Designing a minibinder against FtsY

The target is the signal recognition particle receptor FtsY from Atribacterota.

Target sequence: MEEKKGIFHKWFKGVEKIKEGVKQQFTRLWSADSLQEEDWEALEEMLVQADLGPILAMELVEEFQELKKQKTENGNWQDWLYGKLASILDGNDSSLFSSAQAGAMKAILLAGINGVGKTTLAGKLARYYSLLGEEVALVAADTFRAAAVDQLEIWAERAGCFFFKGSPGADPGSIIFDGIEAARKKNRGFVIIDTAGRSHVNKNLLAELEKMGRIVQKNFSPENIENLLVIDAMAGQNAFLQAESIGKAIPLNGVILSKWDSQAKGGIVFRIKKELELSIKYLGVGEKIEDLQPFDPDQFVKAIVYDEEVP

Starting binder sequence: MEESERRLYEYLMELIESGASDEEVLEILSEKGLSDAIYFYRKIKGKNMTLEEFPEFLKENGFEEFAKRL

Predicted complex (target, then binder):
């Protein structure tokens, strides 16, 4: 309906910058008869600014230089680039609970800094899985932000799911433990946990996440856990550094890129997958449940490399 | 200017002044978990980027927090 068209608009707007850069630079360099060092530096710069990271950017420039040296009349840089980028995303699993046992109790633990949309995502997931017939419990483990707890409670009410919160100032680990026990008592076998993301205390965040991860691991079999990191798509390379740090504190199953819009720099997807070996689960493009779409690696790469438009 | 940004710039200048090859610099940076800094190293070396210009360069490329690793 109208919402689906808006989703496609936002989705493809989020690759527009990298698509334009790729088209401009690779076409220009492929066609040129004579090239200077500045021309190759401009390509590298575009790739770094698209958030691919310096190492992958260097690799692509070097491979493209070699491809151009071996160019024939039938050469095609687009098929080479598609093959390269698609191979980076090989093995990406955009689904949740792909190895989960039927009827087993399941957990989603959401990690991320403040302001990335973690609480809204927790609510969307609760609504989505409730519509699929899961008995959902939402656990509010953000003890710093009363507004986050209030927001999550509104989502739980709208989704018709069980809501658990602790006392103000309570230890987040204790809240998660008590929330899991309360969910079990209420026969709510699908637990979604929203955590605190206090950016000014990153070391404290990592210690809290490690503790929370251990509590979840003691209460669920590994195949029934989804530890998901929510990253603001606008934070660029600094979001990569955060993902690297958080991944050392808990075993992440995947990443959700929030706030995906025309300001997004699509290259971060490749860097996360290549350097951290983390699957991209979703690109968050809007406020509605329909705006939460599973990441499609092949469609994503085609949108960047080929001059395809989806109205 | 952040102190971490000054420290990163000065460290890269030390590497430039050491006379090490670019390959040696990349190896040094990689062992410290700073392989991304090879991009900054080459820009400072080749473009004569000043300390005053460096913070905006990091910001424009999304590396504001990277300097804190040093």
């Amino acid at each position: 309906m109208e919402e689906k068209k808006g989703i496609f608009h936002k989705w493809f707007k989020g690759v527009e910058k990298i698509k334009e850069g790729v088209k401009q630079q690779f076409t220009r360099l492929w066609s040129a008869d004579s090239l200077q060092e500045e021309d190759w530096e401009a390509l590298e710069e575009m790739l770094v600014q698209a958030d691919l990271g310096p190492i992958l950017a260097m690799e692509l420039v070097e491979e493209f230089q070699e491809l151009k040296k071996q160019k024939t009349e039938n050469g095609n840089w687009q098929d080479w680039l598609y093959g390269k980028l698609a191979s980076i995303l090989d093995g990406n699993d955009s689904s949740l609970f792909s190895s989960a046992q039927a009827g087993a109790m399941k957990a989603i633990l959401l990690a991320g800094i403040n302001g990335v949309g973690k609480t809204t995502l927790a609510g969307k997931l609760a609504r989505y899985y409730s519509l699929l017939g899961e008995e959902v419990a939402l656990v509010a483990a953000d003890t710093f932000r009363a507004a986050a707890v209030d927001q999550l409670e509104i989502w739980a009410e709208r989704a018709g799911c069980f809501f658990f919160k602790g006392s103000p100032g309570a230890d987040p680990g204790s809240i998660i433990f008590d929330g899991i026990e309360a969910a079990r008592k209420k026969n709510r076998g699908f637990v979604i946990i929203d955590t605190a993301g206090r950016s000014h205390v990153n070391k404290n965040l990592l210690a809290e996440l490690e503790k929370m991860g251990r509590i979840v691991q003691k209460n669920f079999s590994p195949e029934n856990i989804e530890n998901l990191l929510v990253i603001d798509a606008m934070a660029g390379q600094n979001a990569f550094l955060q993902a690297e740090s958080i991944g050392k504190a808990i075993p992440l199953n995947g990443v959700i890129l929030s706030k995906w819009d025309s300001q997004a720099k699509g290259g971060i997807v490749f860097r996360i997958k290549k350097e951290l070996e983390l699957s991209i689960k979703y690109l968050g493009v809007g406020e509605k449940i329909e705006d939460l779409q599973p990441f499609d690696p092949d469609q994503f790469v085609k949108a960047i490399v080929y001059d395809e438009e989806v109205p | 200017m952040e102190e971490s940004e000054r420290r990163l710039y000065e460290y890269l200048m030390e590497l430039i002044e050491s006379g090490a090859s670019d390959e040696e610099v990349l190896e040094i940076l990689s062992e410290k978990g700073l392989s991304d800094a090879i991009y900054f190293y080459r820009k400072i070396k080749g473009k004569n980027m000043t300390l005053e210009e460096f913070p905006e360069f990091l910001k424009e490329n999304g590396f504001e927090e990277f300097a804190k690793r040093l």

All structures and binding effects described here are computed predictions; none has been measured.

1. Before the binder swaps R42L and E65K go on the order sheet, do they hurt binding? Prediction: Yes, binding suffers badly. In the starting design, R42 on helix 3 forms a salt bridge with target E44, and E65 on helix 5 rests against target N238. Leucine removes the first charge and lysine reverses the second. The variant cannot be placed reliably on the target, and either swap could be responsible. The start remains the running best.

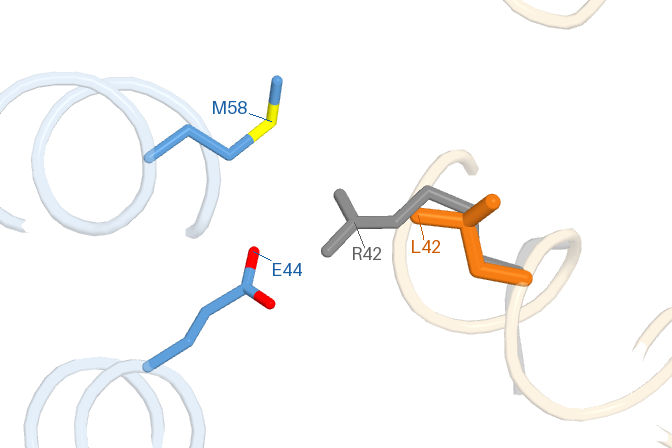
R42L laid onto the earlier pose, with the old side chain in gray, the new one in orange, and target E44 and M58 in blue. Throughout, dashed lines are the polar contacts of just the one model drawn; the text follows the consensus of the predictions, so the two can differ.

2. Compare the K43N and E64N variant with the running best: which binds more tightly? Prediction: The running best, by a wide margin. Binder K43 has no steady partner and loop residue E64 only grazes target N238, yet the variant has no dependable binding position. Those sparse contacts do not explain the loss, and both swaps are dropped.

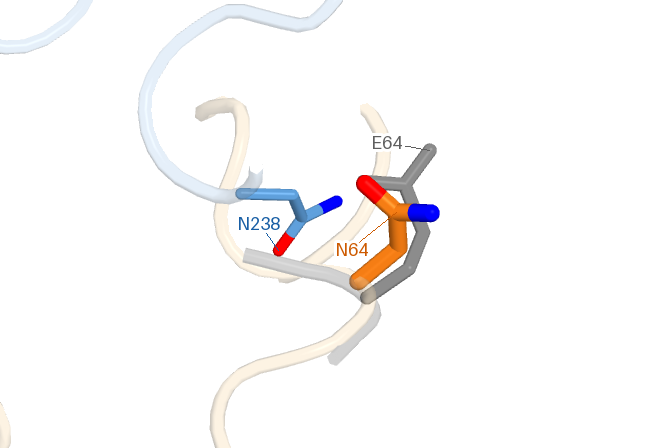
E64N laid onto the earlier pose, beside target N238.

3. How would S35R and E64Q change the binder's engagement with the target? Prediction: They leave it about the same. R35 lies against target I55, which serine only brushed, while Q64 stays at the fringe of target N238. Binder N61 also settles against target V48. The added contact brings no clear benefit, so neither swap is kept.

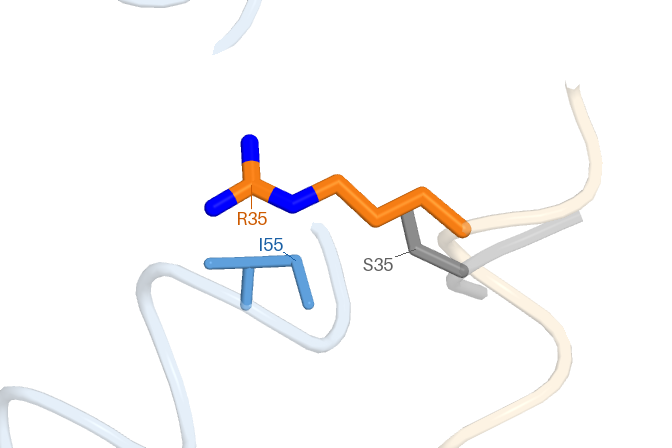
S35R beside target I55.

4. Does binding survive F63M and E64N intact? Prediction: No, it weakens. Binder F63 reaches from a loop to target V48, P54 and Q237, and the variant has no trustworthy placement. Flexible methionine may cover this largely nonpolar patch less well than a flat ring does, although E64N could also contribute. The running best stands.

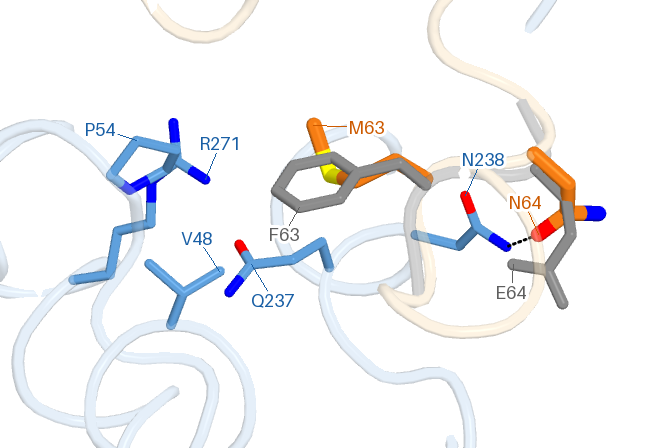
F63M and E64N with target V48, P54, Q237, N238 and R271.

5. Before R42Q is ordered, does it hurt binding? Prediction: Yes, severely. Glutamine is polar but shorter than arginine and uncharged, so it cannot reproduce the salt bridge to target E44. No convincing bound arrangement emerges, and the swap is discarded. Because it comes alone, it shows that binder position 42 matters, perhaps through arginine's charge, its reach or both.

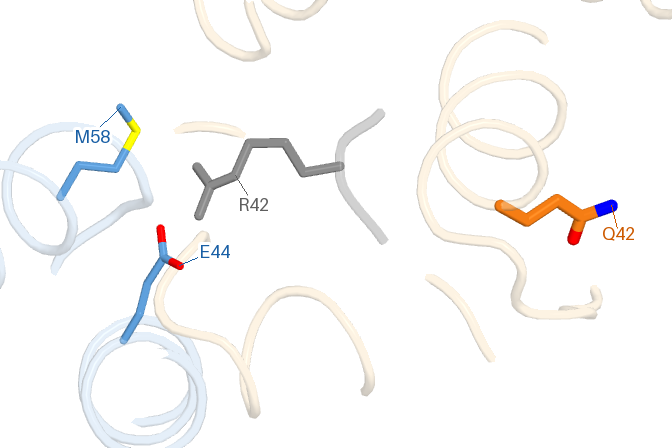
R42Q laid onto the earlier pose, with target E44 and M58.

6. Which binds more tightly, the I38F and R42Y variant or the running best? Prediction: The running best, by far, so it stays. Binder I38 has no regular target contact, while R42 pairs with target E44. With rings at both positions, the binder's placement becomes uncertain. Losing arginine may be enough, given trial 5, but the effect of I38F cannot be separated out.

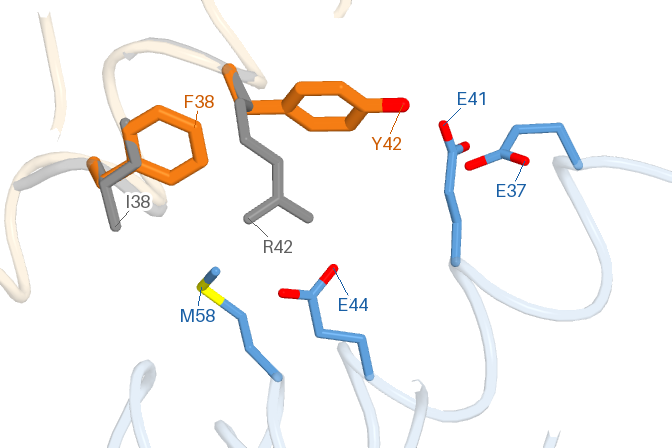
R42Y and I38F laid onto the earlier pose, with target E37, E41, E44 and M58.

7. How would Y39W and N61F change engagement? Prediction: They strengthen it. On binder helix 3, W39 keeps tyrosine's contacts with target E44, V48 and P54, extends to E45 and M58, and hydrogen bonds to E44. On helix 4, F61 presses against target E45, V48 and Q49, where asparagine made only glancing contact. The larger rings plausibly bury more surface around V48. Meanwhile, binder D36 sits near the like-charged target E275, and binder R42 trades its salt bridge for contact with target M58, so that bridge appears dispensable here. This variant becomes the running best.

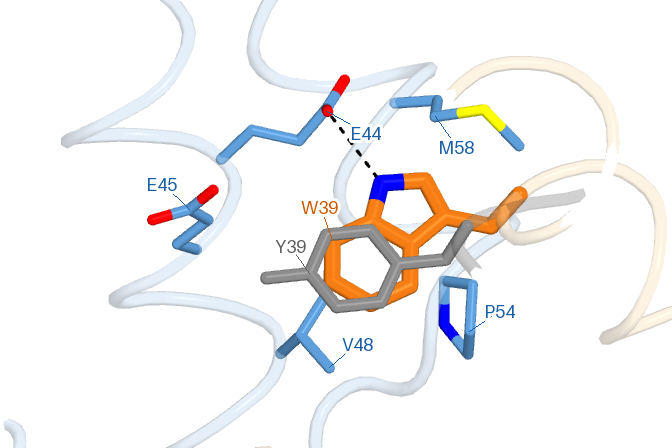
Y39W with target E44, E45, V48, P54 and M58.

8. Does binding survive S18E and F66Y intact? Prediction: Yes, and it improves. Neither position 18 on binder helix 1 nor position 66 on helix 5 touches the target consistently, before or after. The contacts therefore leave the gain unexplained, and neither swap can take the credit alone. Both are carried forward.

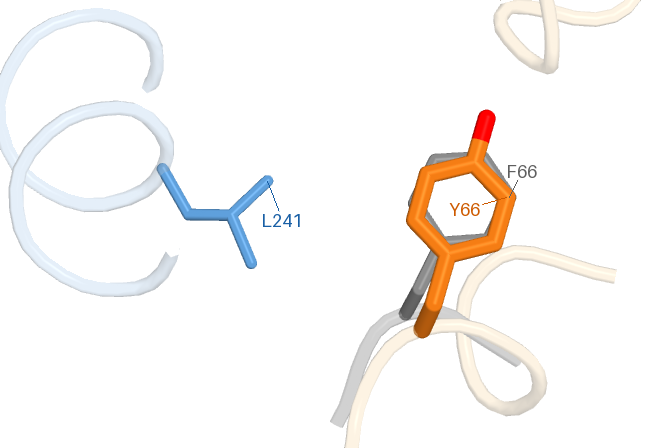
F66Y near target L241.

9. Before F61N goes on the order sheet, does it hurt binding? Prediction: Yes, binding suffers. Asparagine hydrogen bonds to target Q49 but gives up the ring's packing against E45, V48 and Q49. Binder W39 loses target M58, although binder I38 picks it up and R42 regains its bridge to target E44. Nonpolar coverage seems to be worth more here than the added polar bonds, and F61 stays.

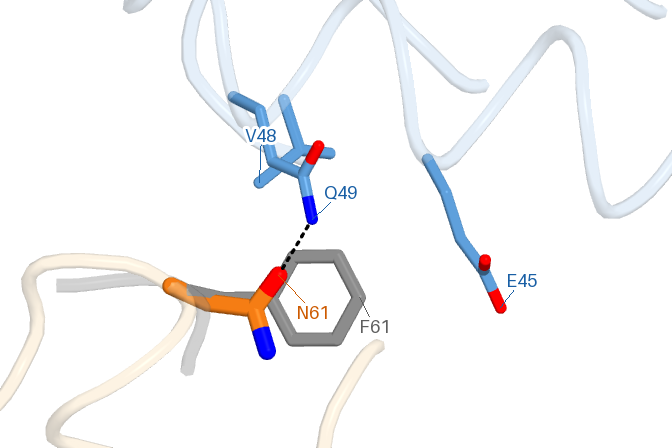
F61N with target E45, V48 and Q49.

10. Compare the W39Y variant with the running best: which binds more tightly? Prediction: The running best, by a large margin. Tyrosine still meets target E44, V48 and P54, but loses E45, M58 and the hydrogen bond to E44. A salt bridge from binder K43 to target E45 also disappears. Binder L26 gains target I55 and binder R42 pairs with target E44, without making up the difference. Tryptophan's broad double ring and its NH donor probably suit this site better, so W39 is retained.

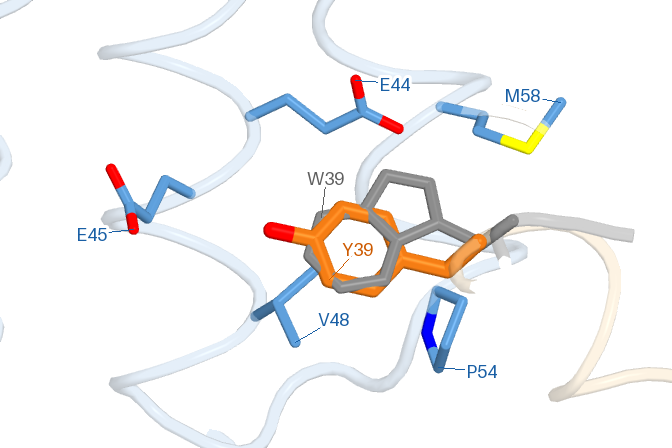
W39Y with target E44, E45, V48, P54 and M58.

11. How would D36L and W39V change engagement? Prediction: They weaken it greatly. In the running best, binder D36 lies against target P54 and forms a salt bridge with R271. Leucine cannot pair with that charge, and valine is too small to span tryptophan's patch. The variant finds no reliable seat on the target, possibly for both reasons, and is set aside.

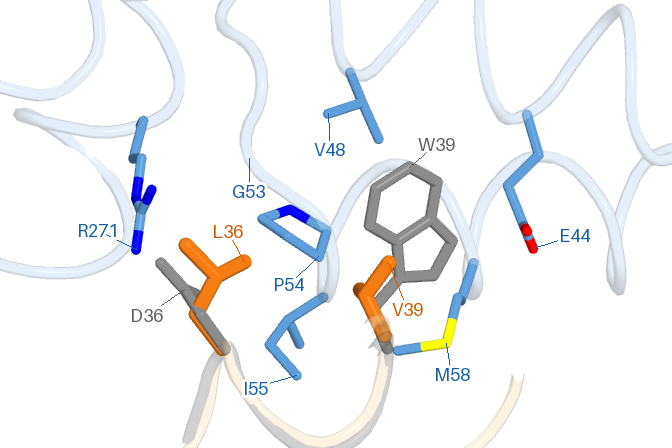
W39V and D36L laid onto the earlier pose, with target residues including E44, V48, P54, M58 and R271.

12. Does binding survive S35E and R42F intact? Prediction: No, it weakens sharply. Binder S35 only skims target I55, and R42 leans on target M58; after the swaps, the bound position is unclear. Phenylalanine could in principle pack against methionine, so arginine's charge may still matter near this acidic surface. The extra negative charge of E35 is another possible cause. Neither swap is kept.

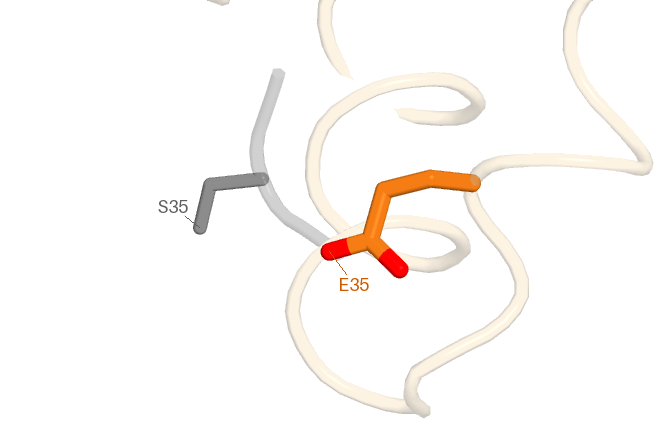
S35E laid onto the earlier pose, with no target residue close enough to draw.

13. Before L26R and W39Y are ordered, do they hurt binding? Prediction: Yes, binding suffers. Position 26 on binder helix 2 exchanges a faint touch on target I55 for one on M58. Y39 again lacks tryptophan's hydrogen bond and its reach to target E45 and M58, while binder R42 recovers its bridge to target E44. Trial 10 points to the smaller ring as the likely cause. The running best is unchanged.

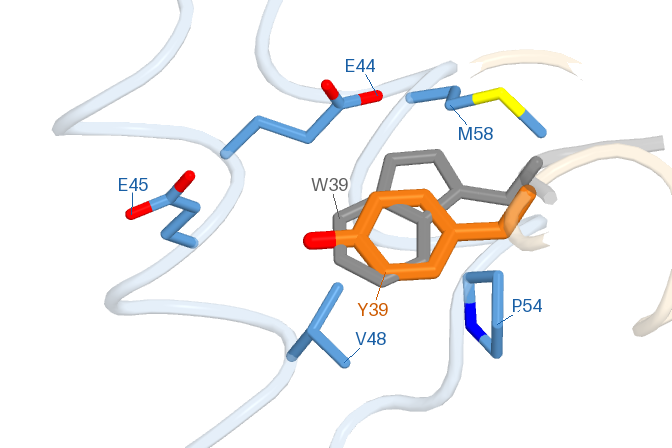
W39Y beside target E44, E45, V48, P54 and M58.

14. Which binds more tightly, the L26F and W39H variant or the running best? Prediction: The running best, by a long way, and it stays. The variant yields no credible placement. Binder L26 hardly reaches target I55, so suspicion falls mainly on losing W39, though L26F is not tested alone. Histidine can donate a hydrogen bond, but probably covers too little of the surface around target V48, P54 and M58.

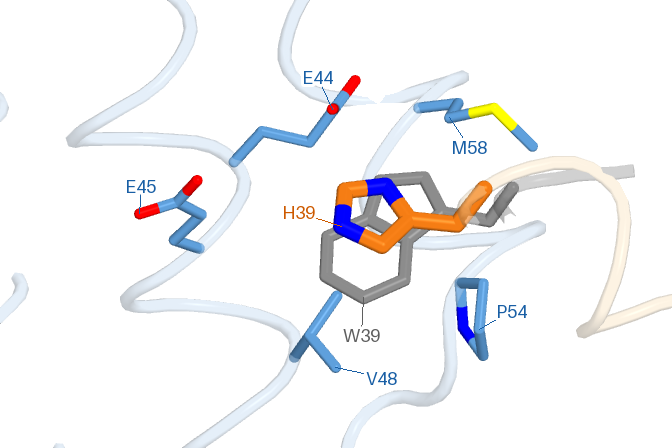
W39H laid onto the earlier pose, with target E44, E45, V48, P54 and M58.

15. How would S35N and F63W change engagement? Prediction: They weaken it. N35 brushes target I55 as serine did, W63 meets the same target V48, P54 and Q237 as phenylalanine, and binder Y66 gains contact with target L241. These contacts do not account for the decline. The bulkier ring may fit less comfortably, but its effect is not isolated, and both swaps are dropped.

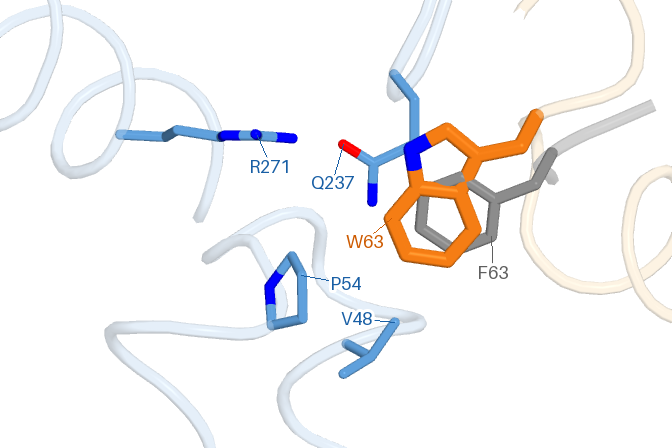
F63W with target V48, P54, Q237 and R271.

16. Does binding survive A20K intact? Prediction: Yes, and it improves. This binder loop position has no lasting target contact as either alanine or lysine. Binder W39 stops packing against target E44 but keeps its hydrogen bond, which does not explain the gain. A longer-range attraction between lysine and the acidic target surface is one possibility. A20K is kept.

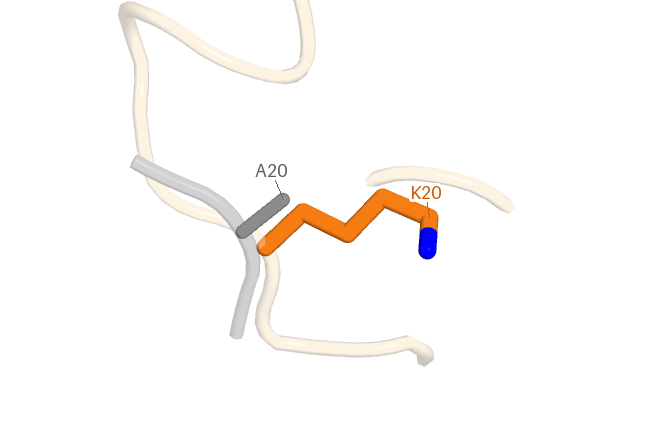
A20K, with no target residue close enough to draw.

The best design overall carries S18E, A20K, Y39W, N61F and F66Y. It is predicted to bind far better than the start, and its interface is modelled with confidence.

Final sequence: MEESERRLYEYLMELIEEGKSDEEVLEILSEKGLSDAIWFYRKIKGKNMTLEEFPEFLKEFGFEEYAKRL

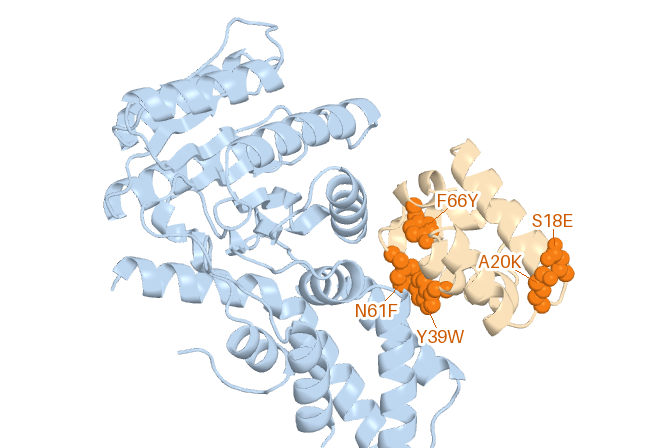
The whole final complex, with the target in pale blue, the binder in pale orange, and side chains that differ from the start as orange spheres.

The predictions favor a binder that surrounds target V48 with aromatic rings. Tryptophan at binder position 39 spans target E45, V48, P54 and M58 and hydrogen bonds to E44, while phenylalanine at 61 covers target E45, V48 and Q49. Single swaps support both choices. Phenylalanine at 63 completes the cluster against target V48, P54 and Q237, although its alternatives appear only in paired swaps.

Around this core, the predictions favor arginine at binder position 42, lying against target M58. The modelled rim has complementary charges: binder D36, K43, K47 and R69 pair with target R271, E45, E41 and E244, respectively, though none of these pairs is tested alone. Binder E65 rests on target N238, and Y66 and R69 on target L241. Away from the interface, lysine at 20 is preferred to alanine.

The predictions argue against smaller side chains at 39, giving up the ring at 61, and replacing R42 with a neutral residue, and less firmly against methionine or tryptophan at 63. In these models, a recovered salt bridge does not repay the loss of aromatic coverage.